The target was 3-dehydroquinate dehydratase from Lactobacillaceae, an enzyme of the shikimate pathway.

Target sequence: MTTKAVKLGRTELGVGRPKIAVPITGHTQEDIIAQAEKIYPEQPDIVEWRIDFFDDVTSKGLLKNAAVSLRTALKDIPILTTFRTKGEGGETLLSDQEYFDICRNILEFNQTDALDVELYHDTESVKSIVSEASEAGVVTIMSNHDFDKTPEQDDMVDRLVQMEKLGADVAKIAVMPHSTDDVLKLMSATNQAQNTLSTPVITMSMGDLGKVTRLSGEVFGSTVTFATVGAASAPGQIPLTNLRQELDDLKLN

The binder was a 119-residue nanobody, numbered sequentially along its chain like the target.

Starting sequence: QVQLQESGGGLVQAGGSLRLSCAASGISISSKEMAWYRQTPGKQRERIAIITTGGKIDYVDSVKGRFTISRDDAKNTMYLQMNSLIPEDTAVYYCNLVLLFDSAALHFWGRGTQVTVSS

Computed backbone of the complex, before any changes:
Amino acid sequence: MTTKAVKLGRTELGVGRPKIAVPITGHTQEDIIAQAEKIYPEQPDIVEWRIDFFDDVTSKGLLKNAAVSLRTALKDIPILTTFRTKGEGGETLLSDQEYFDICRNILEFNQTDALDVELYHDTESVKSIVSEASEAGVVTIMSNHDFDKTPEQDDMVDRLVQMEKLGADVAKIAVMPHSTDDVLKLMSATNQAQNTLSTPVITMSMGDLGKVTRLSGEVFGSTVTFATVGAASAPGQIPLTNLRQELDDLKLN
Amino acid sequence: QVQLQESGGGLVQAGGSLRLSCAASGISISSKEMAWYRQTPGKQRERIAIITTGGKIDYVDSVKGRFTISRDDAKNTMYLQMNSLIPEDTAVYYCNLVLLFDSAALHFWGRGTQVTVSS
């Protein structure tokens, strides 16, 4: 199988060990930058900016100011900008039109390396944003999240295939396990998708039960994993420093 | 199981003070986003004070200067010190913790504690 490597700033997705992403969640520009300054010395592979936490996210000018400031604070660390909708675990409820308006504003600012685009919106609007991101030189990571359950294996693979068919550069799912079988099913779906898709995939089994999927992606085919900076403080979280060591220990030769 | 338990509410005269506590179990509050919300009958729940994951503290204008949010990581407890209380502060006060988990925010809520400020 030959996964197409996707260049994301100074890193590549789909090559080598899983890349480590660290999220930023700020309600104000000052808080966003404070978080970025704590993260920068740790040099994660990717920073995910969760703009659904930003109180002024629907203000184009204030969003642009935050985007420019964040780019400056993170220098050459790749930025993934994500508005996570409320229905998929986000903080802010917006209409579909507002969601796509924000995505277009982010593309226009030219301060991001990647943009998250959720699969389950109006299909023509999703295709349009993917095309606009491509024209702007922005990597698209198409995503879907199920906080209630782990779907059947064929369903998870079908969602990932759909994301590739819609033109995404990277396909992502996250699902909630209620059993060990659910965790194994997510890993199996990922391996099948790796052999079916040419785009890199990102998958995770959420929560403490799914913790193993955050450290073993090189084996089952997930190209990005998530960590926190600082001490782990909840079941299922892994600090960046620990995750690096675990990925090193699990590195395939 | 993550659980949040508020305490310290009650009846107080205008001008008085109360200290609310939110004890967490099943999760460490360290470096987590936590907030106090309040709700009066017939209105939506309002976030009034927050400690963000970056450690910044913020307040809505109606309580700024009178209320102080803090936390004690060793006791796994968040506090809201409420001074110079006025009848408009009468509400049910809720503790909130946000866990950013993978690509989602999970919200945990306490059951709430009643604060009543008499004139």

The site ran from the target's H27, D31 and Q35, met by the binder's CDR1 and CDR2, across P23, R50, F53 and E91 to M204, R214 and the loop from S233 to Q237, a stretch covered mainly by CDR3. All structures and binding effects here were computed, and none was measured.

## Variant 1: L100→P

My guess from the prediction was that L100→P greatly weakened binding. In CDR3, L100 had packed against the target's P23, T25 and F53, with a backbone hydrogen bond to Q237. The variant could not be placed reliably, perhaps because proline restricts the loop and lacks an amide hydrogen.

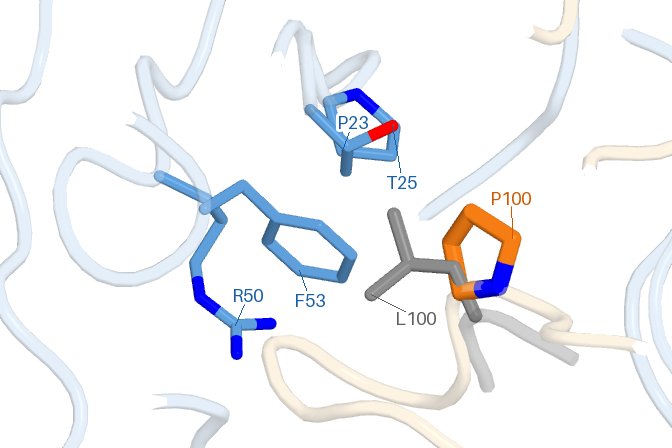
L100→P near the target's P23, T25 and F53, with the old side chain gray, the new one orange and target residues blue. Throughout, dashed lines are the polar contacts of just the one model drawn; the description keeps to bonds found in a majority of the models.

## Variant 2: L100→E

Introducing L100→E brought a predicted decline in binding. Again no trustworthy complex emerged. A carboxylate would probably pay to shed its water in the largely nonpolar spot that leucine had filled.

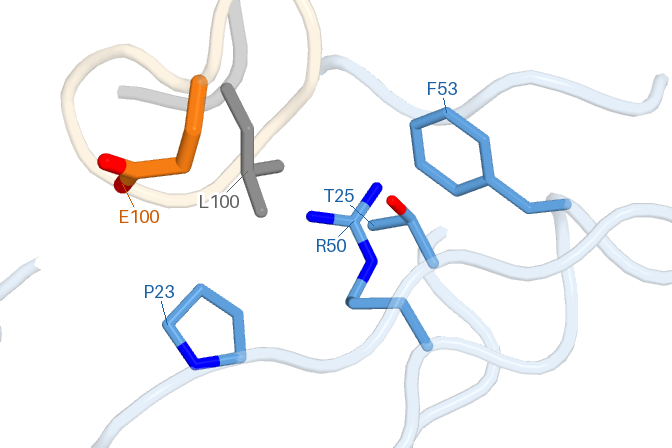
L100→E laid onto the earlier pose, beside the target's P23, T25, R50 and F53.

## Variant 3: A105→T

A105→T was predicted to preserve affinity. This CDR3 alanine had rested on the target's F53 and E91 and bonded backbone to backbone with G89. Threonine kept F53 and hydrogen-bonded to R50 and the G89 backbone, but gave up the E91 packing. The exchange looked even, and the starting design remained the current lead.

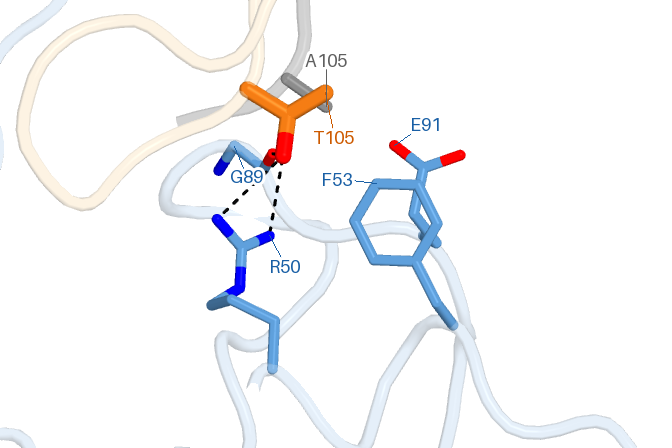
A105→T among the target's R50, F53, G89 and E91.

## Variant 4: G54→E/D102→R

Carrying G54→E/D102→R, the nanobody was predicted to be a much weaker binder, and no dependable pose was found. G54 in CDR2 had only grazed the target's D31, Q35 and K38, whereas D102 in CDR3 had packed on M204 and formed a salt bridge with R214. Setting arginine against arginine was the likelier culprit, though the mutations were not separated.

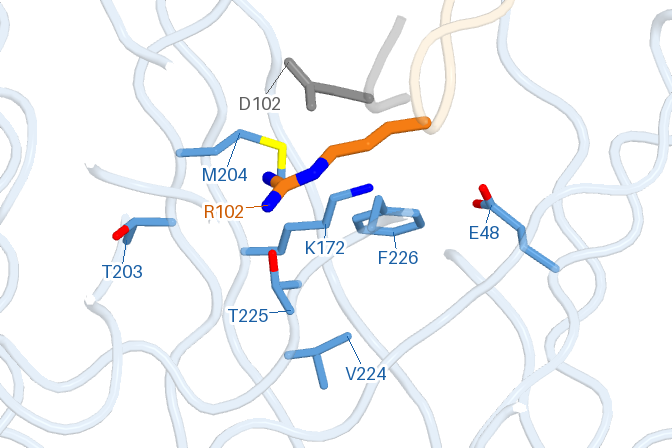
D102→R laid onto the earlier pose, near the target's E48, K172, M204 and F226.

## Variant 5: G26→M/F101→L

For G26→M/F101→L, the predicted direction of binding was upward. M26 in CDR1 merely brushed the target's A234 and P235, little more than glycine had done. In CDR3, F101 had lain against the target's M206, G207, P235 and Q237; leucine kept G207 and Q237 and added G236. The binder's L100 lost its backbone bond to Q237.

Leucine may have fitted these glycine-containing loops more comfortably, but the contacts did not clearly explain the gain, and neither mutation could claim it alone. This variant became the current lead.

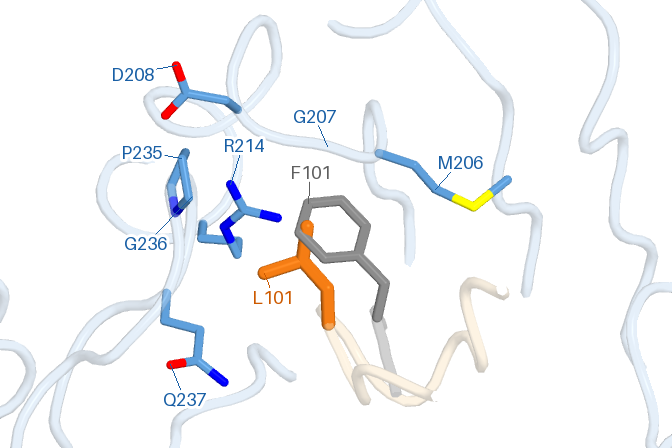
F101→L beside the target's M206, G207, P235, G236 and Q237.

## Variant 6: E33→R/L101→I

In the model, E33→R/L101→I behaved as a severely compromised binder, with no credible placement. E33 in CDR1 had hydrogen-bonded to and packed on the target's H27, despite the like charge of E91 nearby. Arginine might have disturbed that contact, or isoleucine's branch near the backbone might have fitted poorly against the target's G207, G236 and Q237.

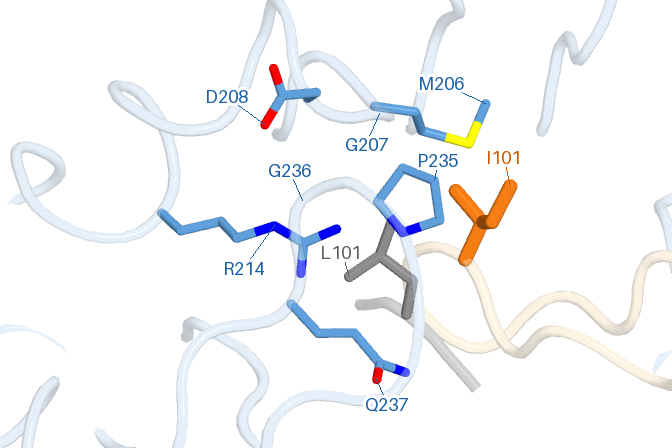
L101→I near the target's G207, G236 and Q237.

## Variant 7: V98→L/L99→I

I read the prediction for V98→L/L99→I as leaving binding essentially unchanged. In CDR3, L98 packed on the target's F53 as valine had, while I99 kept A234 but let go of Q237. The binder's L100 regained its backbone bond to Q237 and T53 lost its bond to Q35. These conservative swaps seemed tolerable together but were not carried forward.

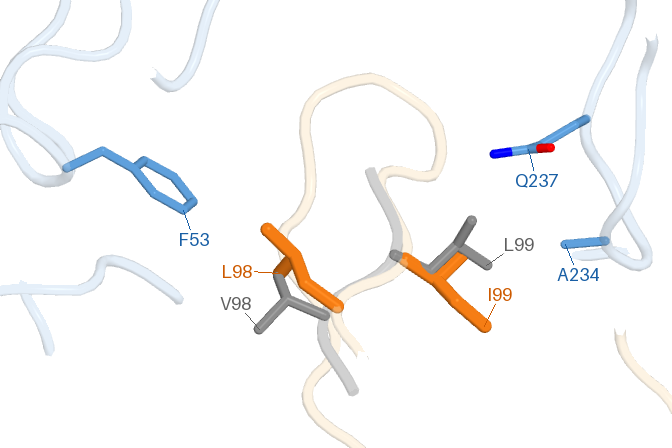
V98→L/L99→I with the target's F53, A234 and Q237.

## Variant 8: S28→K/E33→R

With S28→K/E33→R came a predicted decline in binding. R33 formed a salt bridge with the target's E91, but no longer engaged H27. In CDR1, S28 had packed on the target's S233 and bonded to its backbone, whereas lysine hardly reached it. Turning a repulsion into an attraction apparently did not cover these losses.

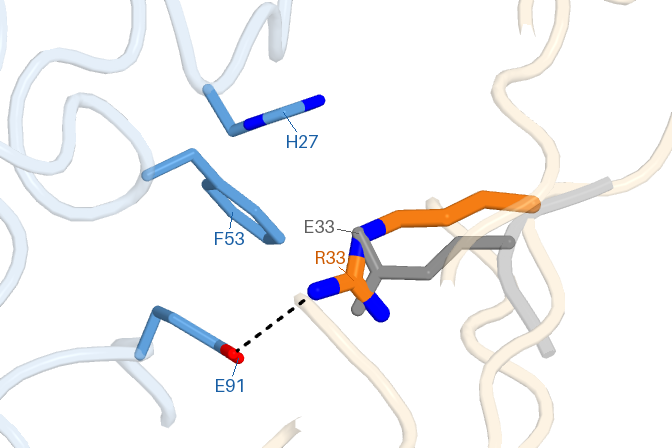
E33→R with the target's H27, F53 and E91.

## Variant 9: H107→I

Compared with the current lead, H107→I was predicted to reduce affinity. This CDR3 histidine had both packed on and hydrogen-bonded to the target's E91, and isoleucine could only pack. The binder's I27 and S28 also lost contact with A234 and S233. Although hydrogen bonds appeared elsewhere, the result suggested that the target's carboxylate preferred a polar partner.

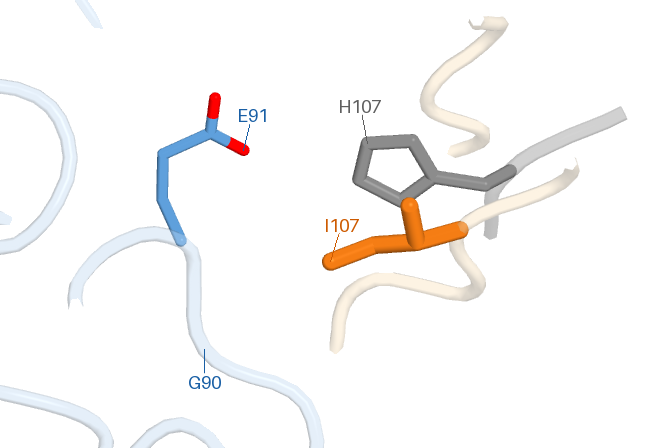
H107→I beside the target's G90 and E91.

## Variant 10: T53→S

With T53→S, the modelled nanobody bound about as well as the current lead. Serine kept the CDR2 hydrogen bond to the target's Q35, so threonine's methyl group seemed dispensable. The mutation was not retained.

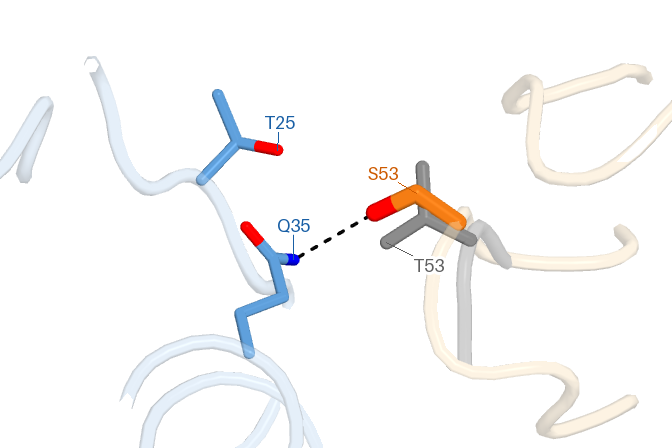
T53→S near the target's T25 and Q35.

## Variant 11: E33→V

For E33→V, predicted binding moved sharply downward, and the complex could not be modelled with confidence. Valine removed the charge near the target's E91, but also any side-chain hydrogen bond to H27, which was plausibly the more important effect.

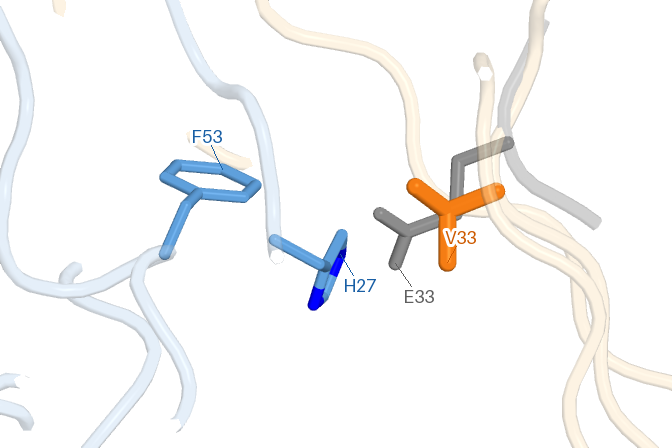
E33→V near the target's H27 and F53.

## Variant 12: S28→K/G54→D

S28→K/G54→D behaved in the prediction as a badly compromised binder. D54 gained a salt bridge with the target's K38, but the neighbouring binder residue T52 lost its hydrogen bond to D31, and K28 again gave up the close S233 contacts. Aspartate may have been unwelcome so near the target's D31, though its share of the damage was not isolated.

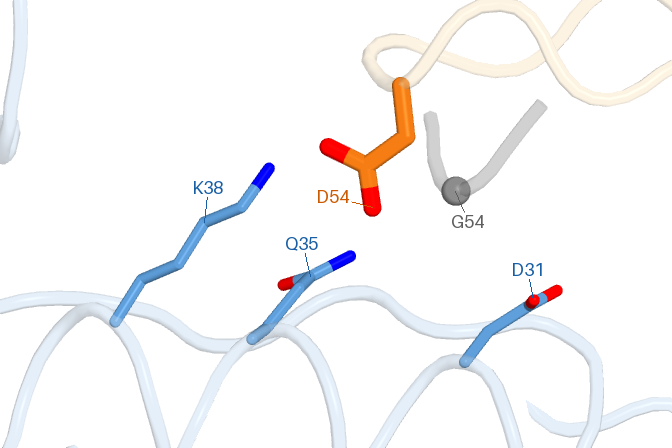
G54→D among the target's D31, Q35 and K38.

## Variant 13: G54→H/S103→I

Going by the model, my guess was that G54→H/S103→I weakened binding. H54 packed on the target's Q35. In CDR3, S103 had hydrogen-bonded to the target's E48 and packed on F226; isoleucine kept the backbone bond to R50 but lay against H145 and F147 instead. The pose shifted, and the binder's I27 and S28 lost their hold on A234 and S233. Added bulk at either position could have displaced it.

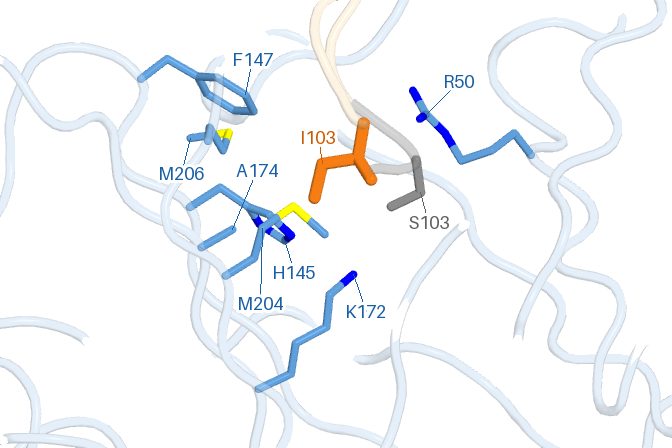
S103→I with the target's R50, H145, F147 and K172.

## Variant 14: E33→T/L100→V

Introducing E33→T/L100→V produced no real shift in predicted binding. T33 kept the hydrogen bond to the target's H27, though not the packing, and V100 still met P23, T25 and F53. Threonine is close to valine in shape, so the contrast with E33→V pointed to the hydrogen bond, with the caveat that position 100 had changed too. The current lead stayed.

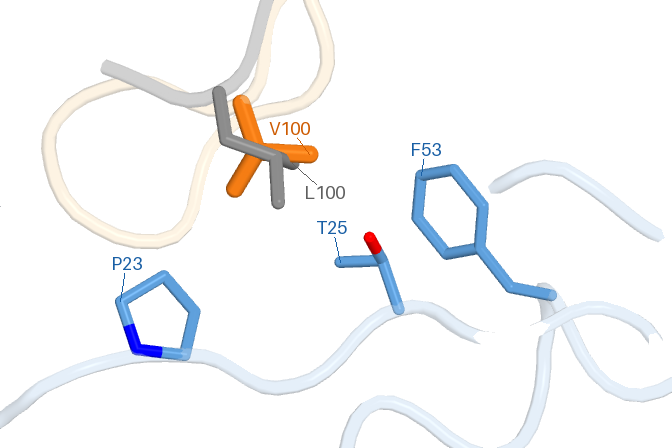
L100→V against the target's P23, T25 and F53.

## Variant 15: S103→G

S103→G was predicted to enhance affinity over the current lead. Glycine surrendered the contacts with the target's E48 and F226 but kept the backbone bond to R50. Around it, the binder's L100 and A105 recovered their backbone bonds to Q237 and G89, and D102 added packing on M206, although T53, V98 and L99 each lost contact.

I inferred that a smaller, more flexible residue let CDR3 settle better. This variant became the current lead.

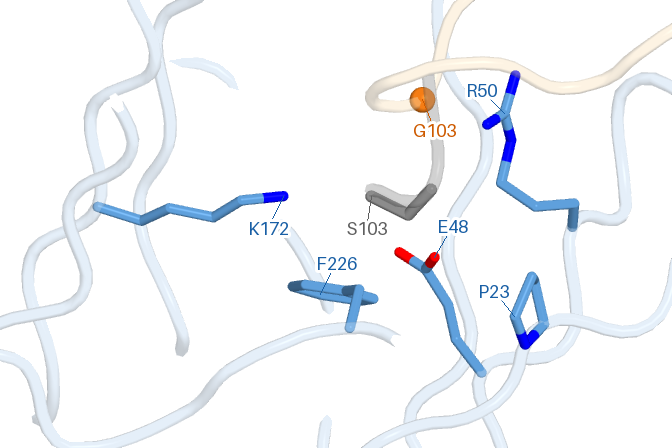
S103→G near the target's E48, R50, K172 and F226.

## Variant 16: D102→N

Carrying D102→N, the nanobody was expected to be a weaker binder than the current lead. Asparagine kept the packing on the target's M204 and M206 and the hydrogen bond to the G207 backbone, but the salt bridge with R214 became a neutral hydrogen bond. With shape nearly constant, the lost charge was the probable cause.

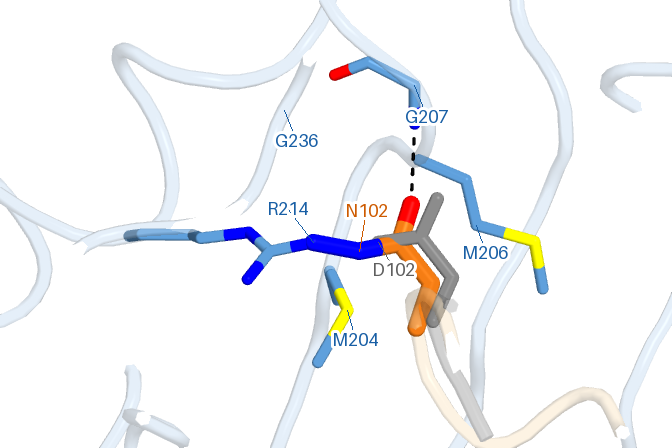
D102→N with the target's M204, M206, G207 and R214.

## The final design and what the target wanted

The best design was variant 15, carrying G26→M/F101→L/S103→G. Its predicted binding was far better than that of the start, although the modelled interface was only moderately confident.

Final sequence: QVQLQESGGGLVQAGGSLRLSCAASMISISSKEMAWYRQTPGKQRERIAIITTGGKIDYVDSVKGRFTISRDDAKNTMYLQMNSLIPEDTAVYYCNLVLLLDGAALHFWGRGTQVTVSS

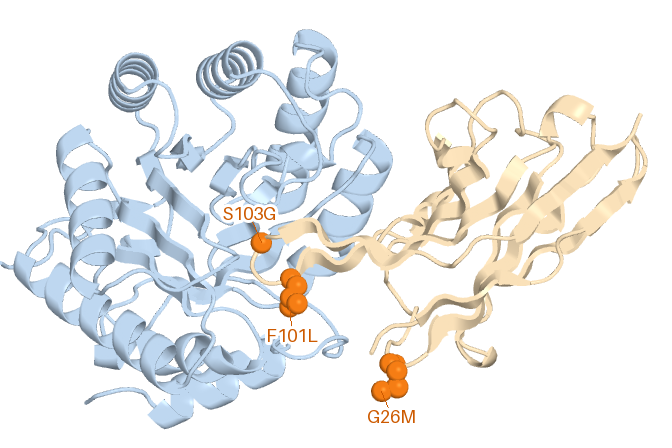
The final complex, with the target pale blue, the binder pale orange and the side chains that differ from the start as orange spheres.

The predictions favored an interface carried chiefly by CDR3. They preferred an aliphatic residue at binder position 100 against the target's P23 and F53, aspartate at 102 facing R214, glycine at 103 with its backbone bonded to R50, and a hydrogen-bonding residue such as histidine at 107 for E91. Leucine at 101 and methionine at 26 were favored as a pair. Outside CDR3, position 33 appeared to need a side chain that could hydrogen-bond to the target's H27, as glutamate and threonine did. Modest swaps at binder positions 53, 98, 99 and 105 made little difference.

The predictions disfavored proline or glutamate at 100, loss of the negative charge at 102, and valine at 33 or isoleucine at 107. Lysine at 28, arginine at 33, isoleucine at 101 or 103, and the replacements for G54 appeared only in losing combinations, so the case against each was less certain. New salt bridges to the target's E91 or K38 did not rescue variants that gave up existing hydrogen bonds.